# Fitting an antibody Fv to the DNA-binding protein G5P

A tyrosine in a proline-rich loop is the landmark of this site on G5P, a DNA-binding protein from Morganellaceae. Beside the loop lie strands bearing a mix of small, hydrophobic and charged residues.

Target: MAALPLYQTVISGKVTRVSTSNDGHVYTTVILPAPDPYSKPPIVKIRSKRRVGAIDSEVNELVCRISGFERSFRYHDKQTGQPLTGHNVEMFLDLAE

Starting Fv: VH: QVQLQESGPGLVKPSETLSLTCTVSGFTMRFSFFHWVRQAPGKGLEWLGVIIYKGHPAYNTPFTSRLTISVDTSKNQFSLKLSSVTAADTAVYYCARGFDRLIEHWGQGTLVTVSS VL: EIVLTQSPDFQSVTPKEKVTITCRASQSVDTNLHWYQQKPDQSPKLLIKHASQLASGIPSRFSGSGSGTDFTLTINSLEAEDAATYYCQQAYDSLLTFGQGTKLEIK

This is the structural model for those sequences.
Amino acid sequence: MAALPLYQTVISGKVTRVSTSNDGHVYTTVILPAPDPYSKPPIVKIRSKRRVGAIDSEVNELVCRISGFERSFRYHDKQTGQPLTGHNVEMFLDLAE
Amino acid sequence: QVQLQESGPGLVKPSETLSLTCTVSGFTMRFSFFHWVRQAPGKGLEWLGVIIYKGHPAYNTPFTSRLTISVDTSKNQFSLKLSSVTAADTAVYYCARGFDRLIEHWGQGTLVTVSS
Amino acid sequence: EIVLTQSPDFQSVTPKEKVTITCRASQSVDTNLHWYQQKPDQSPKLLIKHASQLASGIPSRFSGSGSGTDFTLTINSLEAEDAATYYCQQAYDSLLTFGQGTKLEIK
């Protein structure tokens, strides 16, 4: 297998969910083979401009770039009532097209 | 179509080794968890163990000393060896396949009788 | 070890009735609970995955519910072909376990 460029990876797995968004992207949830029987299979989200597979189909050796961003949200501390800011990192894989 | 087919001797003598092979077709093996499950006559399902594509097995606790599960990806096969069998090991043996800890496909099963 | 206890062990049922089978786990398995159907002299077949999701090709009269320790399989309007033994299986632990089974027979 040839060496991959920085932040790229190769994904093979089973499609479990497909959705589209208003931004024109297709988001595909893929469950990956576990590395050993004691580990839960990893789950990744692939972002693309085209459909990469149907639900329950297998995808094979898709070249993707690791990407993501942080979302902020407001909430209140249950004990003190003080306003707080929380952060979620949303990770996804951009299909190399 | 995904197919799993068990093969091996239907009769094994006590104290000997029970040996079965499962031949797999209709999908690539690299995504699969391959299970062995058995069912004694009139009884429920008993999970024996699993192996992944790379040959890393896990065994149910009572079987850790007697059970070996292996995979041969060049032949699309995985195998079971159960040593030192007794009459209590008489059962229908199923090979099965899944993507994770979910068993999606089952073989038709093969009866193995342990008898003198 | 996670023990799964099914109820009832056996039930004689009438066609078109609603049938409910339960599975209780000895500890929480979240939604990592699957159901299998085994007809006489056949291999098991996946029926319900992840507590509530119908497997491909399974009729909509089958449904599953529950999370944590208490799970239910429901057959809404039983058909004669549903005479079988039903097993729950937990997938929370890396060492899998099955319930003891629930056998349904047609009256």

Every structure and binding outcome here is computed rather than measured. HC and LC mark the binder's heavy and light chains, each numbered sequentially rather than by an antibody scheme. Each candidate is built on the current lead and compared with it.

## 1. LC S94P

LC S94 sits in CDR-L3, and its contacts are unknown because the starting Fv cannot be placed reliably on the target. On the matter of LC S94P, predicted binding improves. The proline rests against target Y38, probably pairing its ring with the aromatic face while stiffening the CDR. This candidate becomes the current lead.

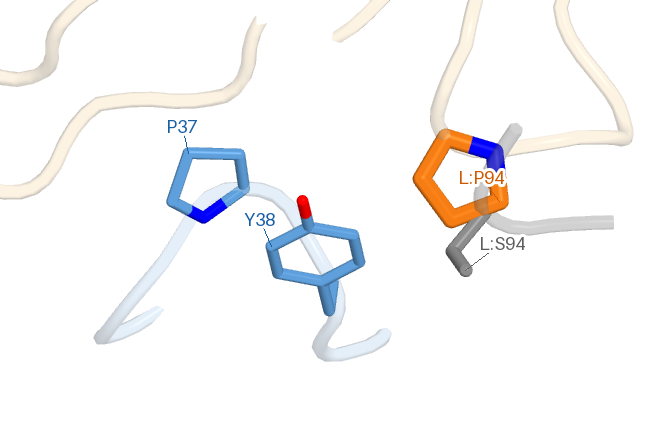
LC S94P beside target P37 and Y38, with the old side chain gray, the new one orange and target residues blue. Each close-up shows one of several predicted models, with close polar atoms joined by dashes; the description keeps to bonds found in a majority of the models.

## 2. HC F99W + LC P94G

HC F99, in CDR-H3, lies against target G13, K14, I31, L32, P33 and E58, while LC P94 meets target Y38. If you make HC F99W + LC P94G, predicted binding goes down sharply. No dependable complex emerges, so contacts cannot tell us whether added bulk, added flexibility or both are responsible.

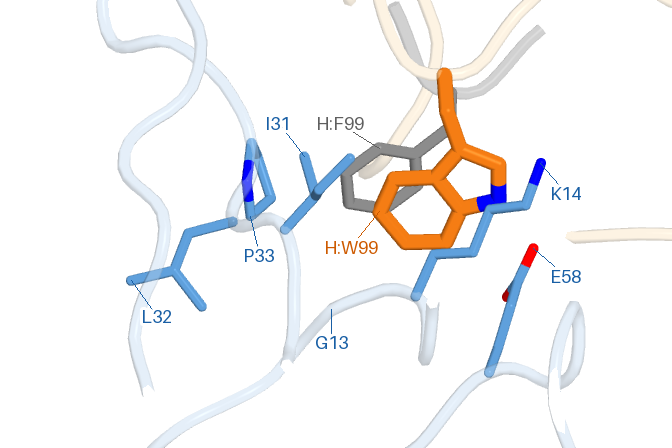
HC F99W with target G13, K14, I31, L32, P33 and E58.

## 3. HC D100N

HC D100, in CDR-H3, only grazes target I31 and P41. The HC D100N change helps predicted binding. Asparagine hydrogen-bonds to the backbone of target L32 and A34 and contacts P33 and P41. The likely reason is that its amide can donate to backbone carbonyls, which a charged aspartate cannot. The change is carried forward.

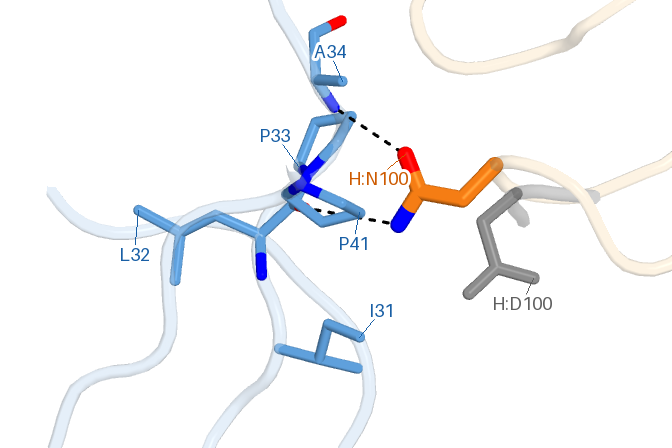
HC D100N with target I31 through A34 and P41.

## 4. HC Y59I

HC Y59, in CDR-H2, just brushes target Y38. With HC Y59I, predicted binding is essentially unaffected. Isoleucine is equally peripheral, and a lost contact between HC H56 and target D36 seems to cost little. The current lead stands.

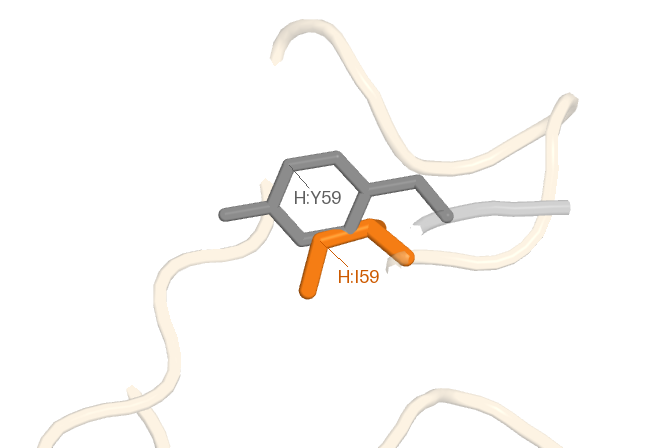
HC Y59I, with no target residue near enough to draw.

## 5. HC F31L + P57T

HC F31, in CDR-H1, contacts target S12 and P33, while HC P57, in CDR-H2, skims target P37 and Y38. If you make HC F31L + P57T, predicted binding goes up.

Leucine keeps the old contacts and adds target G13 and E58, whereas threonine remains marginal. HC F33 gains target P33 as HC N100 loses it, HC I52 leaves target P37, and HC H56 now hydrogen-bonds to the target P35 backbone. Leucine may fit the strands better, or removing proline may let CDR-H2 settle. We cannot separate the two, and both are kept.

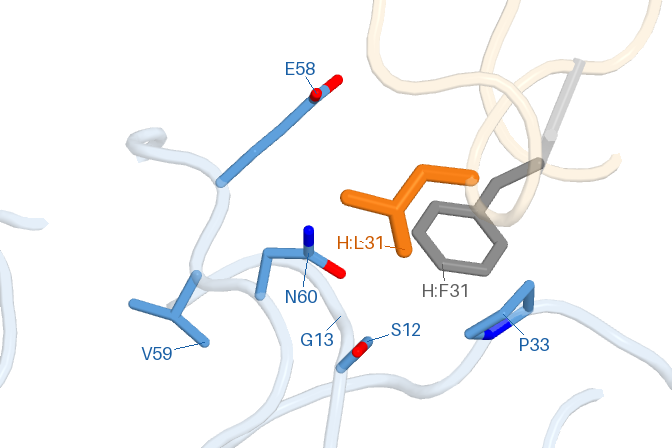
HC F31L with target S12, G13, P33 and E58 through N60.

## 6. HC L31A + N100L

HC L31 covers target S12, G13, P33 and E58, and HC N100 bonds to the backbone of target L32 and A34 while touching P41. The HC L31A + N100L pair hurts predicted binding. Alanine hardly reaches target P33. Leucine contacts target I31, P33, A34 and P41, but its side chain cannot hydrogen-bond, and HC R101 also loses its bond to target Y38. Lost packing and lost bonds could both contribute.

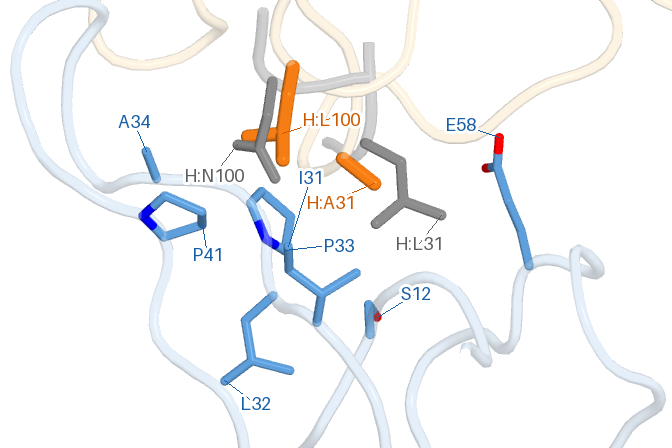
HC L31A + N100L with target S12, I31 through A34, P41 and E58.

## 7. HC V50W + N100I

HC V50, in CDR-H2, sits against target P37, and HC N100 holds the target backbone at L32 and A34. As for HC V50W + N100I, predicted binding suffers badly. The Fv has no reliable placement, so crowding by tryptophan and loss of the amide's bonds are only guesses.

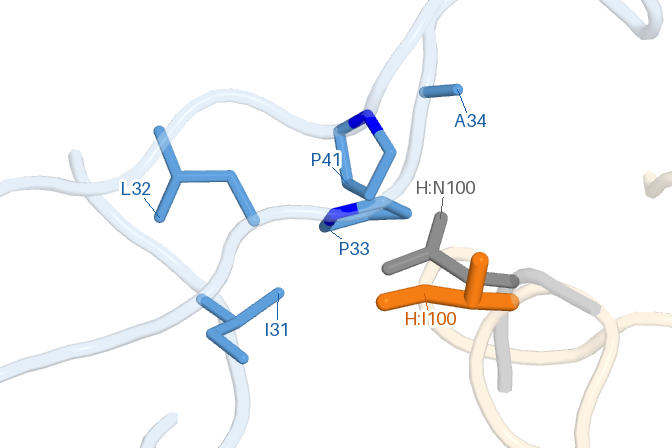
HC N100I with target I31 through A34 and P41.

## 8. HC F99W

In the current lead, HC F99 spans target G13, K14, I31, L32 and P33. If you make HC F99W alone, predicted binding falls steeply. Tryptophan gains a hydrogen bond to target E58 but gives up I31 and L32, and HC L31 loses target G13 and E58. The indole seems too large to seat as the phenyl ring does, which could also account for candidate 2.

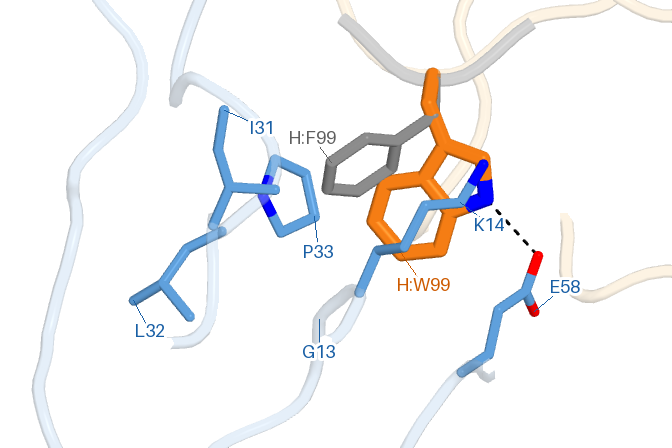
HC F99W among target G13, K14, I31 through P33 and E58.

## 9. HC L31Q + A58Y

HC L31 lies over target S12, G13, P33 and E58, and HC A58, in CDR-H2, meets target P37 and Y38. The HC L31Q + A58Y pair hurts predicted binding. Glutamine hydrogen-bonds to target N60 and the backbone of G13 and V59, but leaves P33 and E58. Tyrosine keeps alanine's partners. The new bonds may not repay the cost of desolvating glutamine, though tyrosine's bulk could also matter.

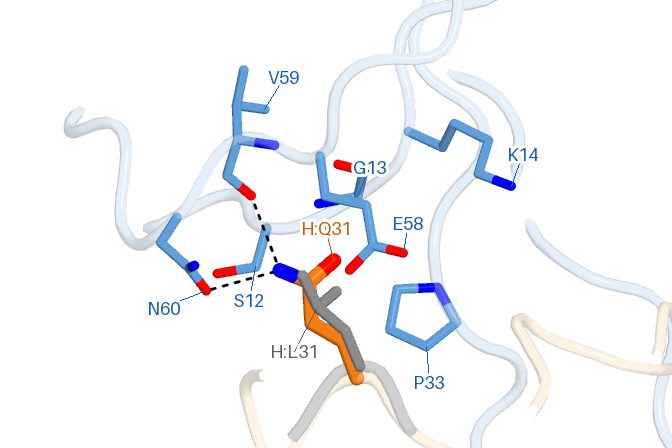
HC L31Q with target S12 through K14, P33 and E58 through N60.

## 10. HC F33V

HC F33, in CDR-H1, leans on target P33 and A34. On the matter of HC F33V, predicted binding suffers. Valine makes no lasting target contact, and HC R101 loses its bond to target Y38. The smaller side chain probably cannot reach the loop.

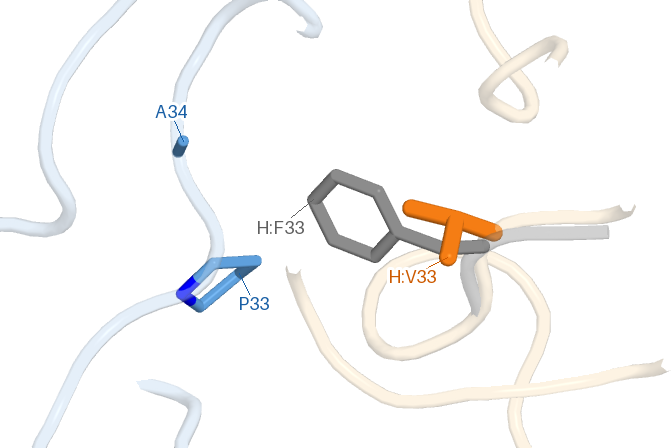
HC F33V with target P33 and A34.

## 11. HC T28Y

HC T28, in CDR-H1, has only a glancing contact with target N60. If you make HC T28Y, predicted binding stays about where it was. Tyrosine lies more fully against N60, but this presumably exposed contact adds little, and the change is not kept.

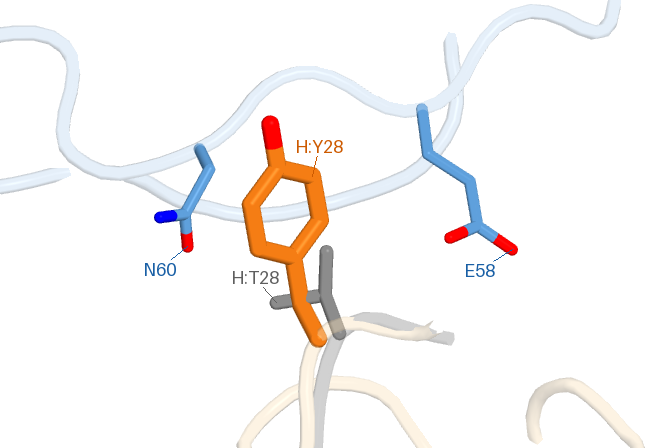
HC T28Y with target E58 and N60.

## 12. HC F33V + R101Y

HC F33 rests on target P33 and A34, while HC R101, in CDR-H3, hydrogen-bonds to the backbone of target P37, Y38 and S39. The HC F33V + R101Y pair hurts predicted binding severely. Valine again falls short. Tyrosine trades arginine's bonds for a backbone bond to target D36 and contact with P37, which HC V50 loses. Since the drop exceeds that for HC F33V alone, replacing arginine likely adds its own cost.

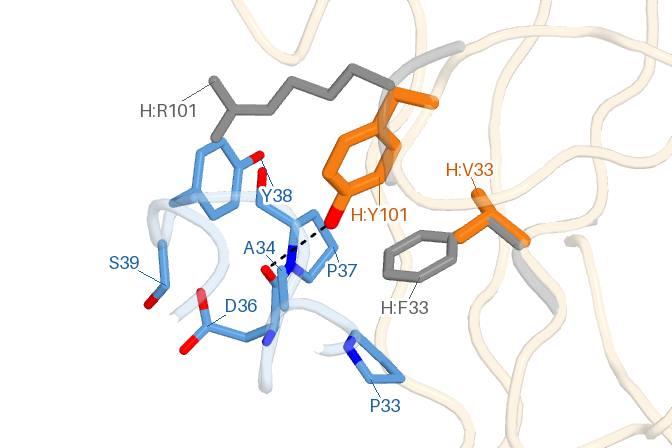
HC F33V + R101Y with target P33, A34 and D36 through S39.

## 13. HC F33L + K54L

HC F33 contacts target P33 and A34, and HC K54, in CDR-H2, bonds to the target P35 backbone. With HC F33L + K54L, predicted binding suffers greatly. HC L33 has no persistent target contact, and HC L54 merely brushes target P35. Losing the ring and losing the hydrogen-bond donor may both count, in unknown shares.

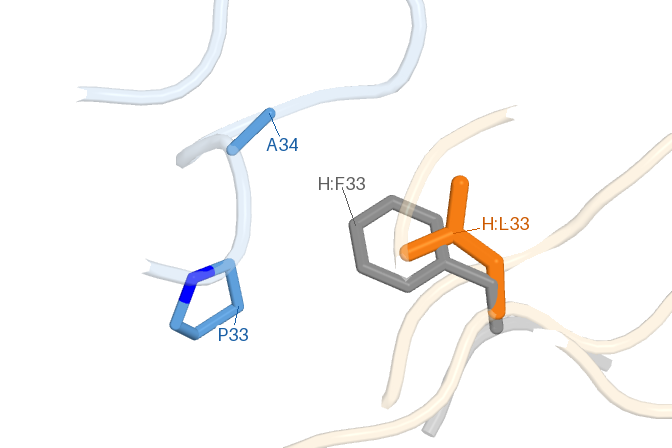
HC F33L with target P33 and A34.

## 14. HC Y59D

HC Y59 sits at the fringe of target Y38. If you make HC Y59D, predicted binding holds roughly steady. Aspartate makes the same faint contact, suggesting that this position is too remote for size or charge to matter much. The current lead stays.

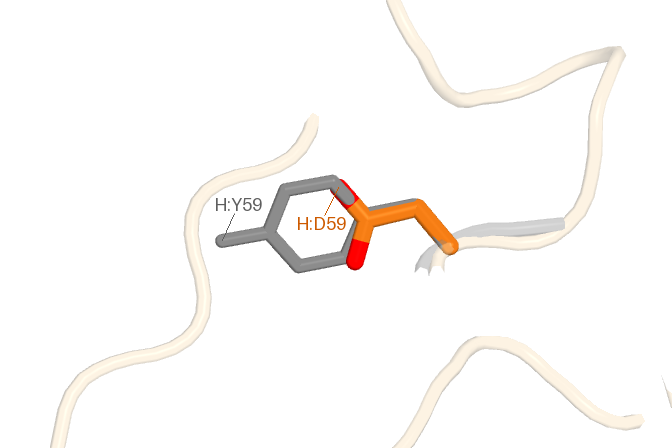
HC Y59D, with no target residue within drawing range.

## 15. HC R101V

HC R101 grips the backbone of target P37, Y38 and S39. The HC R101V change hurts predicted binding. Valine keeps no stable target contact, and HC F33 shifts from target P33 and A34 to P37. Arginine's reach and hydrogen-bond donors probably help hold the loop in register.

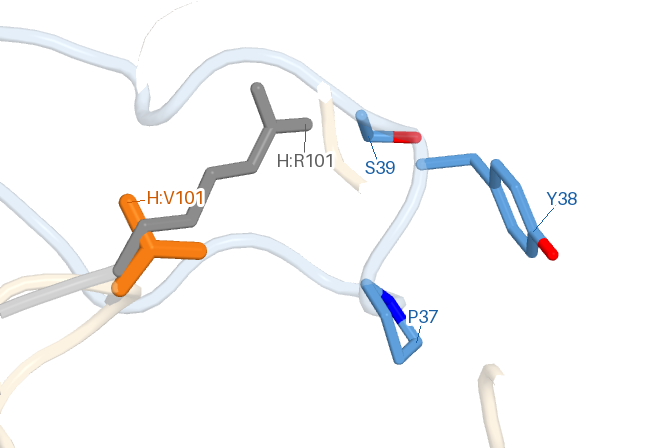
HC R101V with target P37, Y38 and S39.

## What the target wants

The best design is candidate 5, carrying LC S94P and HC F31L + P57T + D100N. It is predicted to bind far better than the start, with a confidently modelled interface.

Final Fv: VH: QVQLQESGPGLVKPSETLSLTCTVSGFTMRLSFFHWVRQAPGKGLEWLGVIIYKGHTAYNTPFTSRLTISVDTSKNQFSLKLSSVTAADTAVYYCARGFNRLIEHWGQGTLVTVSS VL: EIVLTQSPDFQSVTPKEKVTITCRASQSVDTNLHWYQQKPDQSPKLLIKHASQLASGIPSRFSGSGSGTDFTLTINSLEAEDAATYYCQQAYDPLLTFGQGTKLEIK

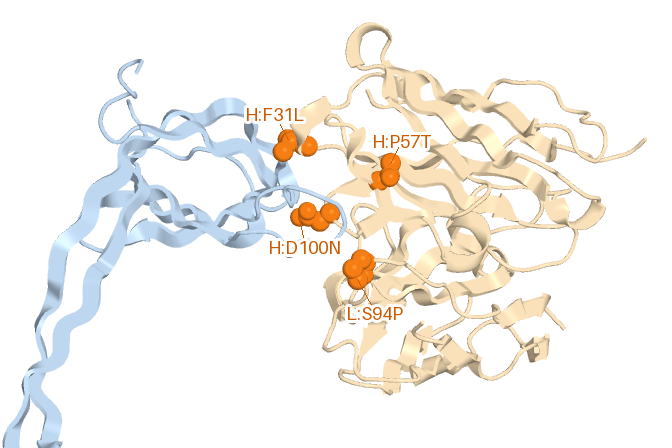
The final complex, with the target pale blue, the binder pale orange and side chains that differ from the start as orange spheres.

The predictions favor hydrogen-bond donors facing the backbone of the target's proline-rich loop: asparagine at HC 100 for target L32 and A34, and arginine at HC 101 for target P37 through S39. HC K54 and H56 also bond to target P35, though neither is tested alone.

They also favor closely sized nonpolar side chains: phenylalanines at HC 33 and 99 around target P33, proline at LC 94 against target Y38, and probably leucine at HC 31, which only ever changes alongside another position. HC V50 and A58 flank target P37. Modelled salt bridges link HC R30, HC R97, HC E104 and LC K49 to target E61, E58, K14 and D56 respectively, but their value is untested.

The predictions argue against tryptophan at HC 99, smaller aliphatic residues at HC 33, and hydrophobic replacements for the CDR-H3 donors. HC 28 and 59 appear tolerant, with little to gain from the variants tried.